The target is a thiamine-binding protein domain-containing protein from Hoyosella.

Target sequence: MLLAFSVSPAAGDDSGSVSAAVAAAIRVVRESGLPHETTAMFTTIEGEWDEVMAVVKRACDAVGQYSSRTSLVLKADIRPGFTGQLQAKVERVESLLSDSPDQ

Starting binder sequence: SRFEELKEKYEDFFIGMRKDHGYIFNLAFLAEEEGFTEEELRESAENSAREEIKQGFSFLSEEEVEELAEAFAEEFMEEYEEYLAEEEANS

A model of the two together, with the target as the first chain:
């Protein structure tokens, strides 16, 4: 499945604590070892249902260190047996960043 | 103008996208942790807006989708710049 999510502390002020909370959640995703991508609106993960949802829960728990209330928005594309979609996209972006130093 | 009419017509959709400020903090993460340039941040915001507009308004032409995506990406980048200025003033 591909799951795109955005998580933030709902009860906190808009201080550096919100920024730190979001960064902590994205770090959970990065450390999971699952294919992932962070864009302006979502962090997207590819994997099996239980693996992805466990990572999302840990990301929500990380935000919960900064606030008693957590806002989670997610959408998922569930395609059994479909893999490698996000990794191919991420590799293309990294290639463009490496090959275009001054464009 | 047509652009202003489209933006006003779909403003409630874009208010929802901005309401929790999640995109501001994703942009900050990309800049600080991934080393994205301002141009790369703008491109990511535009691509994200384009995907959401296509999903929400499948009847729009590609030109209309592109115009709206560029307009909302510009607003996202303006709010991000204001956030950065406020952070600097408060530090």
């Amino acid at each position: 499945m591909l799951l795109a999510f955005s998580v933030s502390p709902a009860a906190g002020d808009d201080s550096g604590s919100v920024s730190a909370a979001v960064a902590a959640a994205i770090r959970v995703v990065r450390e999971s070892g699952l294919p992932h991508e962070t864009t302006a609106m979502f962090t997207t993960i590819e994997g099996e249902w239980d693996e992805v949802m466990a990572v999302v829960k840990r990301a929500c728990d990380a935000v919960g260190q900064y606030s008693s209330r957590t806002s989670l928005v997610l959408k998922a594309d569930i395609r059994p047996g479909f893999t490698g979609q996000l990794q191919a996209k991420v590799e293309r972006v990294e290639s463009l960043l490496s090959d275009s130093p001054d464009q | 103008s047509r652009f202003e009419e489209l933006k006003e017509k779909y403003e409630d959709f874009f208010i929802g996208m901005r309401k929790d400020h999640g995109y501001i903090f994703n942009l900050a993460f990309l800049a600080e942790e991934e080393g994205f340039t301002e141009e790369e941040l703008r491109e990511s915001a535009e691509n994200s807006a384009r995907e959401e507009i296509k999903q929400g308004f499948s009847f729009l032409s590609e030109e209309e989708v592109e115009e709206l995506a560029e307009a909302f990406a510009e607003e996202f980048m303006e709010e991000y710049e204001e956030y950065l200025a406020e952070e600097e003033a408060n530090s």

All structures and binding effects here are predicted by computation, with no experimental measurements.

What happens when the starting binder takes Asn26His and Phe29Met in helix 2, together with Glu52Tyr in helix 3?

Computed binding goes down, and the start remains the running best. Originally, Asn26 hydrogen-bonds to the backbone of target Thr39, Phe29 rests against target Ala23, Ile26 and Arg30, and Glu52 forms a salt bridge with target Lys75. The candidate cannot be placed reliably on the target, so its contacts are unknown and no single mutation can be blamed.

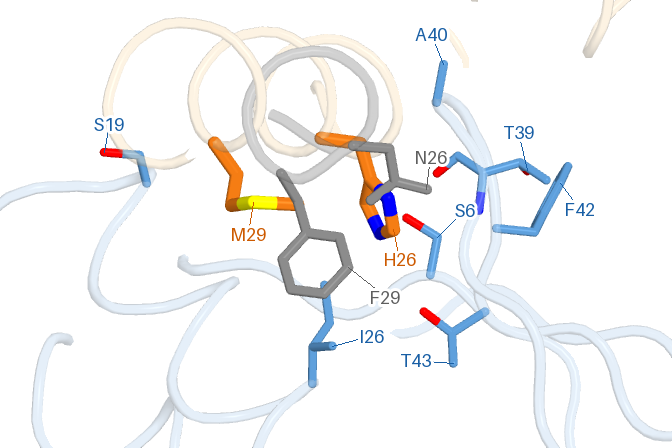
Asn26His and Phe29Met near target Ile26, Thr39 and Ala40, with old side chains gray, new ones orange and target residues blue. Throughout, dashed lines are the polar contacts of just the one model drawn; the text goes by what most predictions agree on, which may be fewer bonds.

How does the start respond to Asp20Asn in a loop, Gln55Glu in helix 3 and Phe76Met in helix 4?

The combination is computed to be favorable and becomes the running best. Asp20 only grazes target Ser8 and Ser71, whereas neutral Asn20 hydrogen-bonds to target Ser6. Glu55 turns a hydrogen bond with target Lys75 into a salt bridge, and Met76 lies against target Met41 as the phenylalanine does. Either polar change could explain the gain.

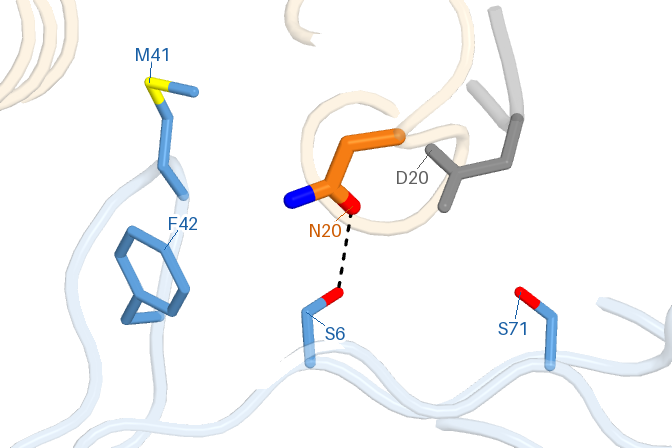
Asp20Asn with target Ser6 and Ser71.

What follows from adding His21Arg in helix 2, Ser44Asn and Ala49Leu in helix 3, and Ala73Gly in helix 4?

Computed binding goes up, and all four are carried forward. Leu49 packs against target Met41, which alanine hardly reaches. Asn44 keeps serine's hydrogen bond to the backbone of target Ala40 and adds contact with target Thr39. Binder positions 21 and 73 make no lasting contact before or after. Elsewhere, binder Asn20 gains hydrogen bonds to target Ser8 and Ser71, while binder Tyr23 leaves target Met41. Leucine's greater hydrophobic reach is one plausible contributor.

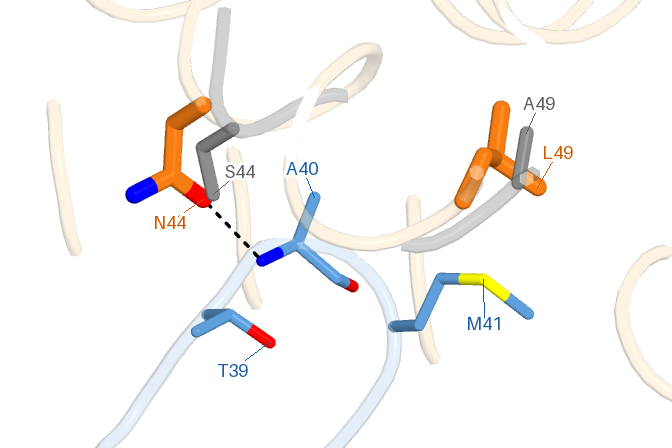
Ser44Asn and Ala49Leu beside target Thr39, Ala40 and Met41.

Do Phe13Val in helix 1 and Ser48Ile in helix 3 help or hurt?

The pair is computed to be unfavorable and is dropped. Binder position 13 holds no stable target contact in either form. Ser48 touches target Met41, and Ile48 also reaches target Thr39, but binder Asn20 loses target Val73. The contacts do not settle the cause; the smaller Val13 might weaken the binder's own packing.

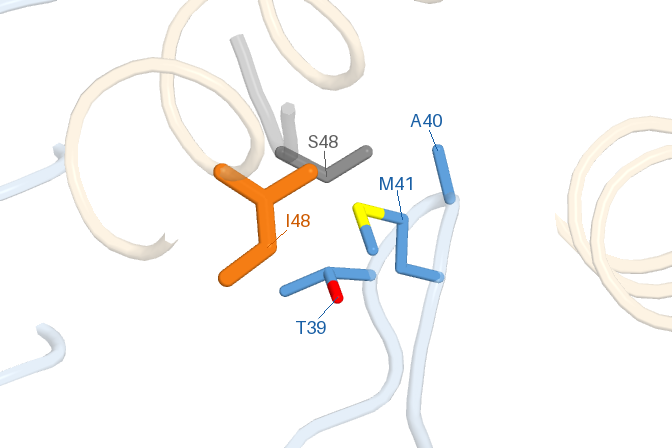
Ser48Ile with target Thr39, Ala40 and Met41.

What does Arg21Met, in helix 2, do alone?

Computed binding goes down, so Arg21 stays. Neither side chain engages the target consistently here, and binder Asn26 even gains a hydrogen bond to the backbone of target Ala40. The contacts leave this result unexplained.

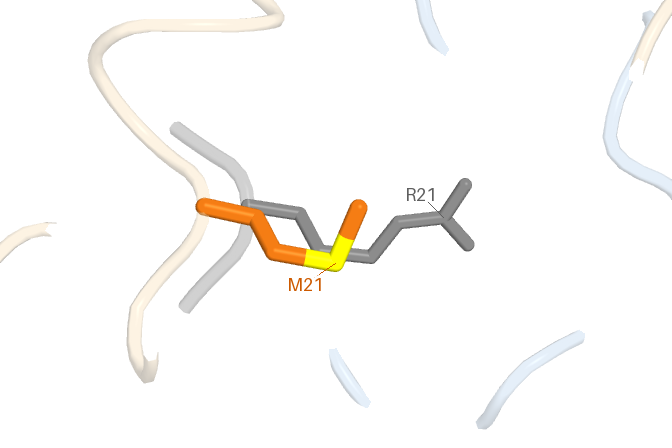
Arg21Met, with no target residue near enough to be drawn.

How does a candidate fare with Asn20Glu in the loop, Phe25Glu in helix 2 and Asn44Val in helix 3?

Computed binding goes down sharply, and none is kept. In the running best, Asn20 hydrogen-bonds to target Ser6, Ser8 and Ser71, Phe25 covers target Ser8, Val18 and Val22, and Asn44 bonds to the backbone of target Ala40. The new complex is too uncertain to read. Placing negative charges against uncharged surfaces may be costly, as may valine's lack of a polar group.

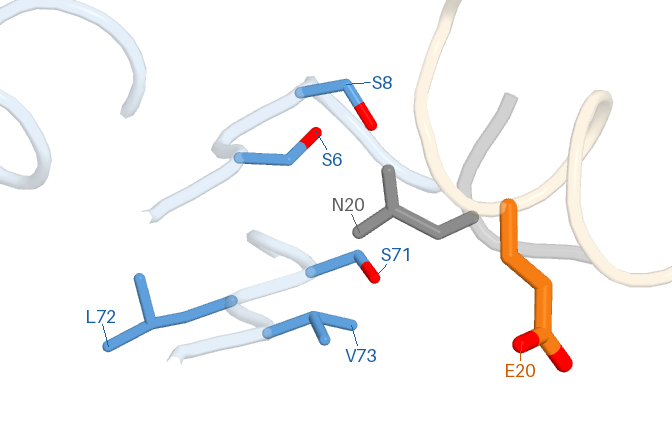
Asn20Glu among target Ser6, Ser8, Ser71 and Val73.

What is the effect of Phe13Trp, Leu27Met and Glu52Lys, in helices 1, 2 and 3 respectively?

It is computed to be unfavorable, leaving the running best unchanged. Binder position 13 still lacks a stable contact, and Met27 meets target Ala40 just as leucine does. Lys52 keeps target Phe42 but gives up target Met41 and the salt bridge to target Lys75. Binder Asn20 also loses its bond to target Ser6. Reversing the charge near a lysine is the likeliest cause, though it is not isolated.

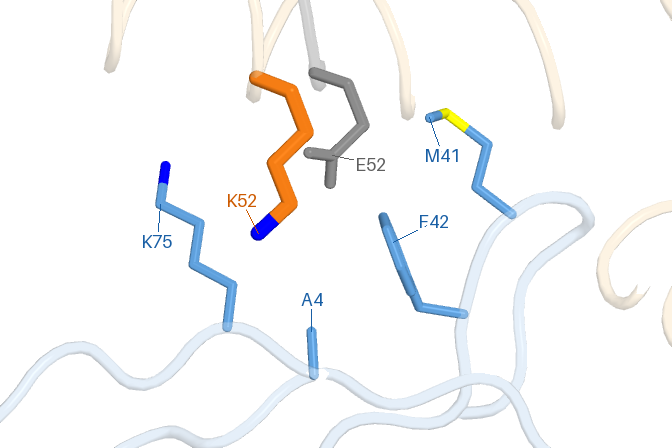
Glu52Lys with target Met41, Phe42 and Lys75.

Where do Glu51Arg and Lys54Arg, both in helix 3, lead?

Computed binding goes up, giving a new running best. Glu51 pairs with target Lys89; Arg51 instead forms a salt bridge with target Glu37 while lying against that lysine. Binder position 54 has no lasting contact either way. The new pairing may be what helps, even as binder Asn20 loses contacts with target Ser6, Ser71 and Val73.

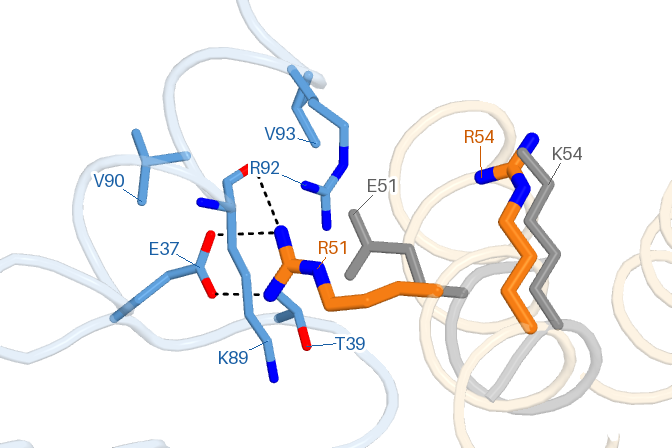
Glu51Arg and Lys54Arg near target Glu37 and Lys89.

What if the same helix receives Arg50Ala and Arg51Pro?

This candidate is computed to be unfavorable and is set aside. Binder position 50 has no regular target partner before or after, but Pro51 loses arginine's contacts with target Glu37 and Lys89, and binder Met17 parts from target Phe42. Proline also lacks the backbone hydrogen-bond donor that a helix uses, so distortion may add to the cost.

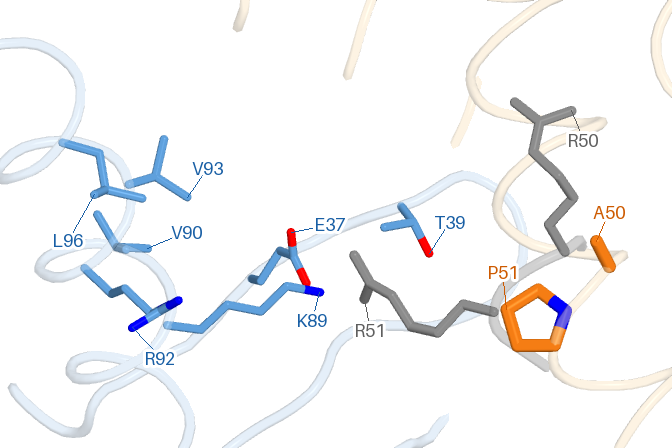
Arg51Pro and Arg50Ala with target Glu37, Thr39 and Lys89.

How do Phe14Leu in helix 1, Glu33Leu in helix 2 and Asn44Glu in helix 3 compare with the running best?

They are computed to be strongly unfavorable and are discarded. Leu14 loses the ring's contact with target Met41, and Leu33 cannot maintain the salt bridge to target Arg27. Glu44 retains asparagine's contacts with target Thr39 and Ala40. The lost interactions suggest an explanation, although a charge near the target backbone could also hurt.

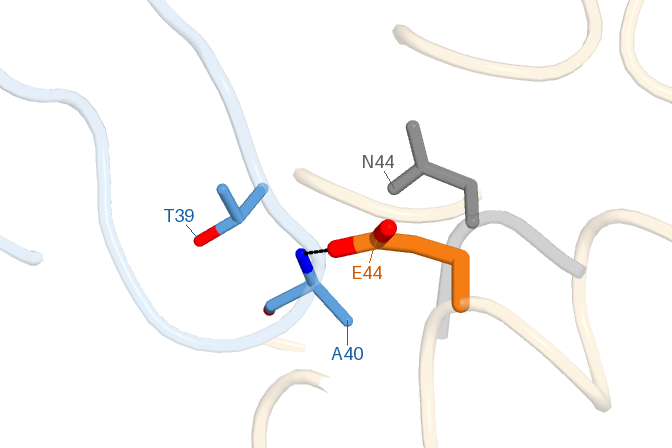
Asn44Glu beside target Thr39 and Ala40.

What comes of Leu27Ile, Glu32Met and Glu33Arg in helix 2, plus Asn44Thr in helix 3?

Computed binding goes down a long way, so the running best stands. Ile27 still meets target Ala40, but Met32 loses a hydrogen bond to target Ser19, and Arg33 forfeits the salt bridge to target Arg27. Thr44 only brushes target Thr39 and Ala40, without the backbone hydrogen bond. These polar losses probably add up.

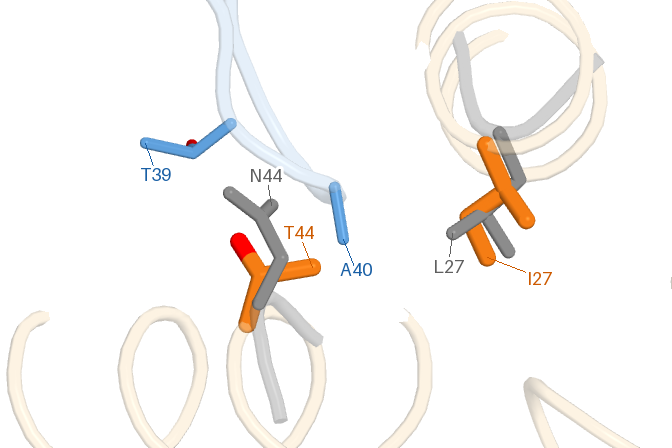
Asn44Thr and Leu27Ile around target Thr39 and Ala40.

Which way does the prediction move with Phe25Tyr and Glu34Ser in helix 2, and Ser48Asn and Glu55Asp in helix 3?

Computed binding goes down steeply, and the set is dropped. Tyr25 keeps phenylalanine's partners, and Asn48 adds hydrogen bonds to target Thr39 and the backbone of target Ala40 and Met41. However, Ser34 loses the salt bridge to target Arg30, and Asp55 loses those to target Lys75 and Lys89. Aspartate preserves the charge but seems too short to deliver it.

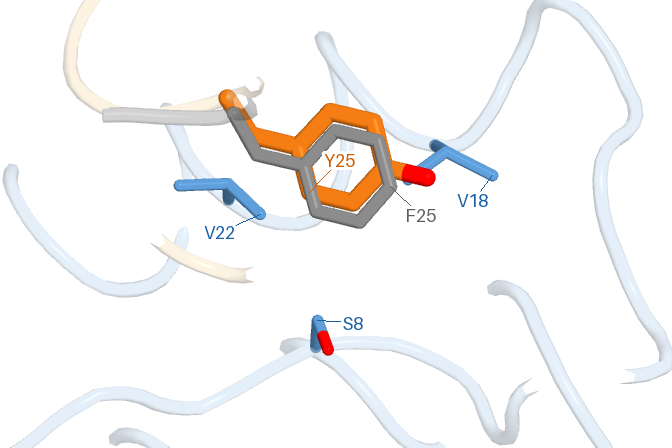
Phe25Tyr with target Ser8, Val18 and Val22.

What does the single mutation Glu52Thr do in helix 3?

It is computed to be unfavorable, and Glu52 is retained. Threonine still touches target Met41 but loses target Phe42 and the salt bridge to target Lys75; binder Met17 also loses that phenylalanine. Glutamate appears to supply both reach and complementary charge, a reading consistent with the tyrosine and lysine candidates.

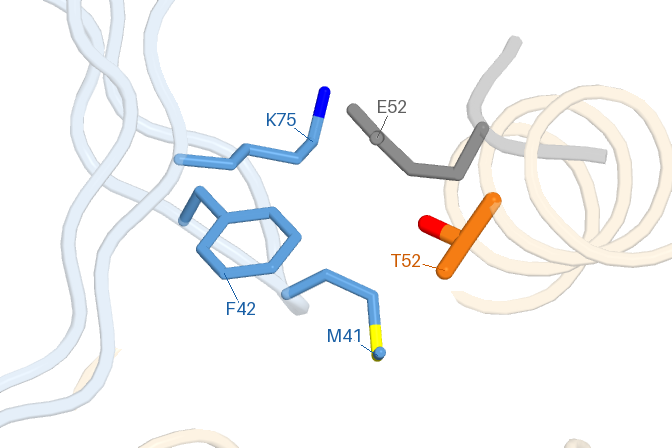
Glu52Thr near target Met41, Phe42 and Lys75.

How do Leu30Phe and Glu34Gln, in helix 2, work out together?

Computed binding goes down, and neither is adopted. Phe30 extends leucine's contact with target Thr39 to target Thr38, while binder Asn44 and Ser48 lose their packing against target Thr39. Neutral Gln34 merely skims target Arg30 in place of a salt bridge. Either crowding by the ring or the missing charge could be responsible.

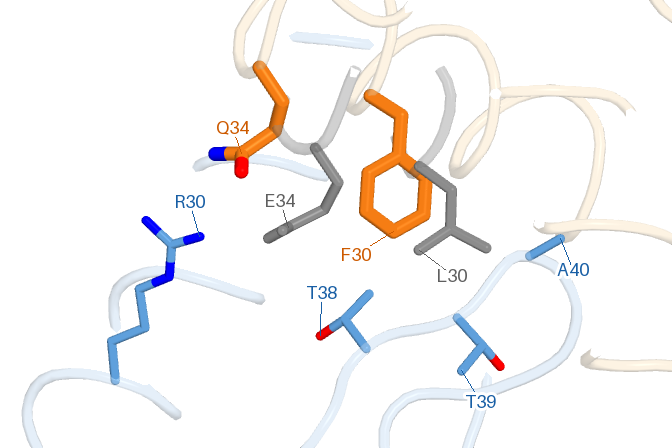
Leu30Phe and Glu34Gln with target Arg30, Thr38 and Thr39.

What happens with Phe25Gly alone, in helix 2?

Computed binding goes up, and this candidate becomes the running best. The ring lies against target Ser8, Val18 and Val22, whereas glycine scarcely reaches the target. Meanwhile, binder Asn20 gains a hydrogen bond to the backbone of target Ser6 and packing against target Ser71, and binder Asn26 meets target Thr38. Removing bulk may let neighboring residues settle more comfortably.

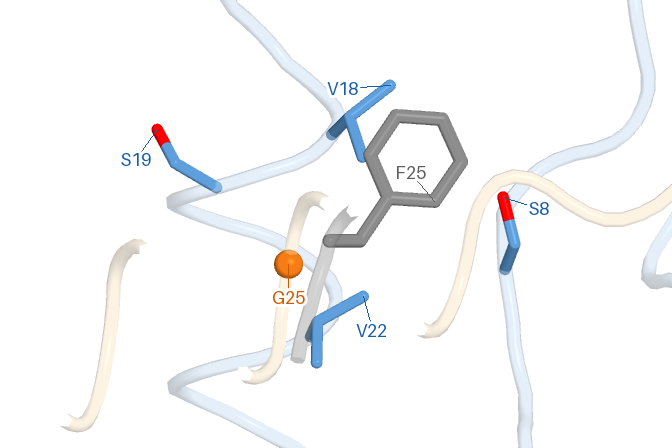
Phe25Gly opposite target Ser8, Val18, Ser19 and Val22.

And what about Gly22Met, a turn away in that helix?

The mutation is computed to be unfavorable, so Gly22 remains. Glycine makes only glancing contact, while methionine presses against the target strands at Ser6 to Ser8 and Ser71 to Val73. Yet the contacts just gained by binder Asn20 and Asn26 disappear. The larger side chain may prop the surfaces apart.

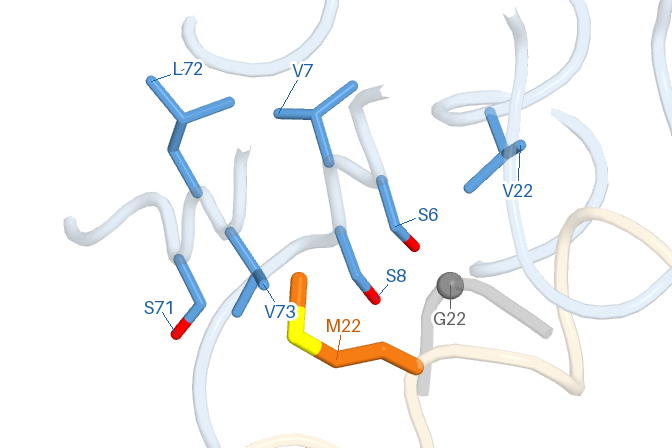
Gly22Met with target Ser6, Val7, Ser8, Ser71, Leu72 and Val73.

What results from Ala45Gly, Arg51Gln and Glu55Ile, all in helix 3?

Computed binding goes down, and the running best is unchanged. Binder position 45 only grazes target Ala40 in either form. Gln51 loses the salt bridge to target Glu37, and Ile55 loses those to target Lys75 and Lys89. Removing these charges is the likely cost, though glycine may also loosen the helix.

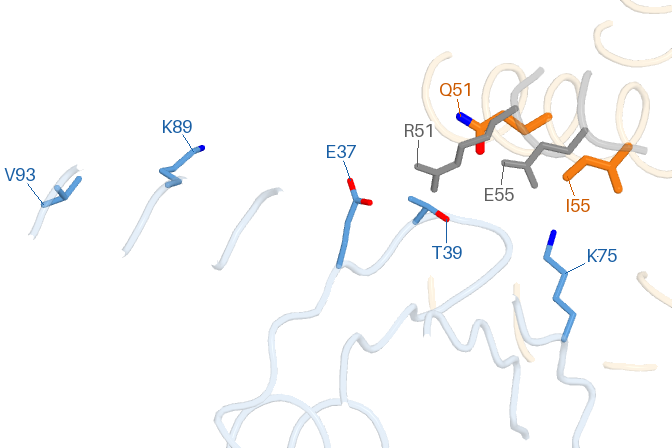
Arg51Gln and Glu55Ile near target Glu37, Lys75 and Lys89.

The overall best is the candidate that introduces Phe25Gly. It also carries Asp20Asn, His21Arg, Ser44Asn, Ala49Leu, Glu51Arg, Lys54Arg, Gln55Glu, Ala73Gly and Phe76Met. Its computed binding is far better than the start's, and its interface is predicted with confidence.

Its sequence is: SRFEELKEKYEDFFIGMRKNRGYIGNLAFLAEEEGFTEEELRENAENSLRREIREGFSFLSEEEVEELAEAFGEEMMEEYEEYLAEEEANS

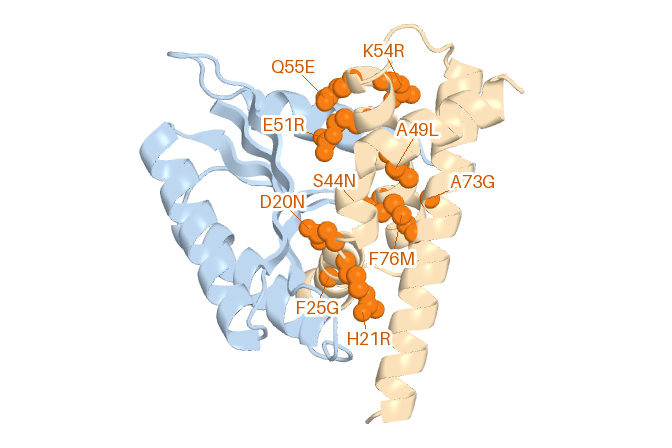
The whole final complex, with the target pale blue, the binder pale orange and side chains that differ from the start as orange spheres.

The predictions favor a binder that surrounds target Met41 with hydrophobic side chains, here Phe14, Met17, Leu49 and Met76, alongside a small Ser48. Binder amides supply hydrogen bonds to the target backbone: Asn20 to target Ser6 and Ser71, Asn26 to target Thr39, and Asn44 to target Ala40. Binder Phe29 and Tyr83 cover the target helix spanning Val18 to Arg30, although neither is tested alone.

Around this center, the predictions favor long side chains with complementary charges: binder Glu52 and Glu55 for target Lys75, Glu55 also for target Lys89, Arg51 for target Glu37, and Glu33 for target Arg27. Binder Arg21 is preferred to methionine and pairs with target Asp14 in the final model. Single mutations support the choices at binder positions 21, 22, 25 and 52; the rest are inferred from contacts and grouped changes. The predictions argue against shortening, neutralizing or reversing the paired charges, and against bulk at binder positions 22 and 25, where glycine does better despite touching less of the target.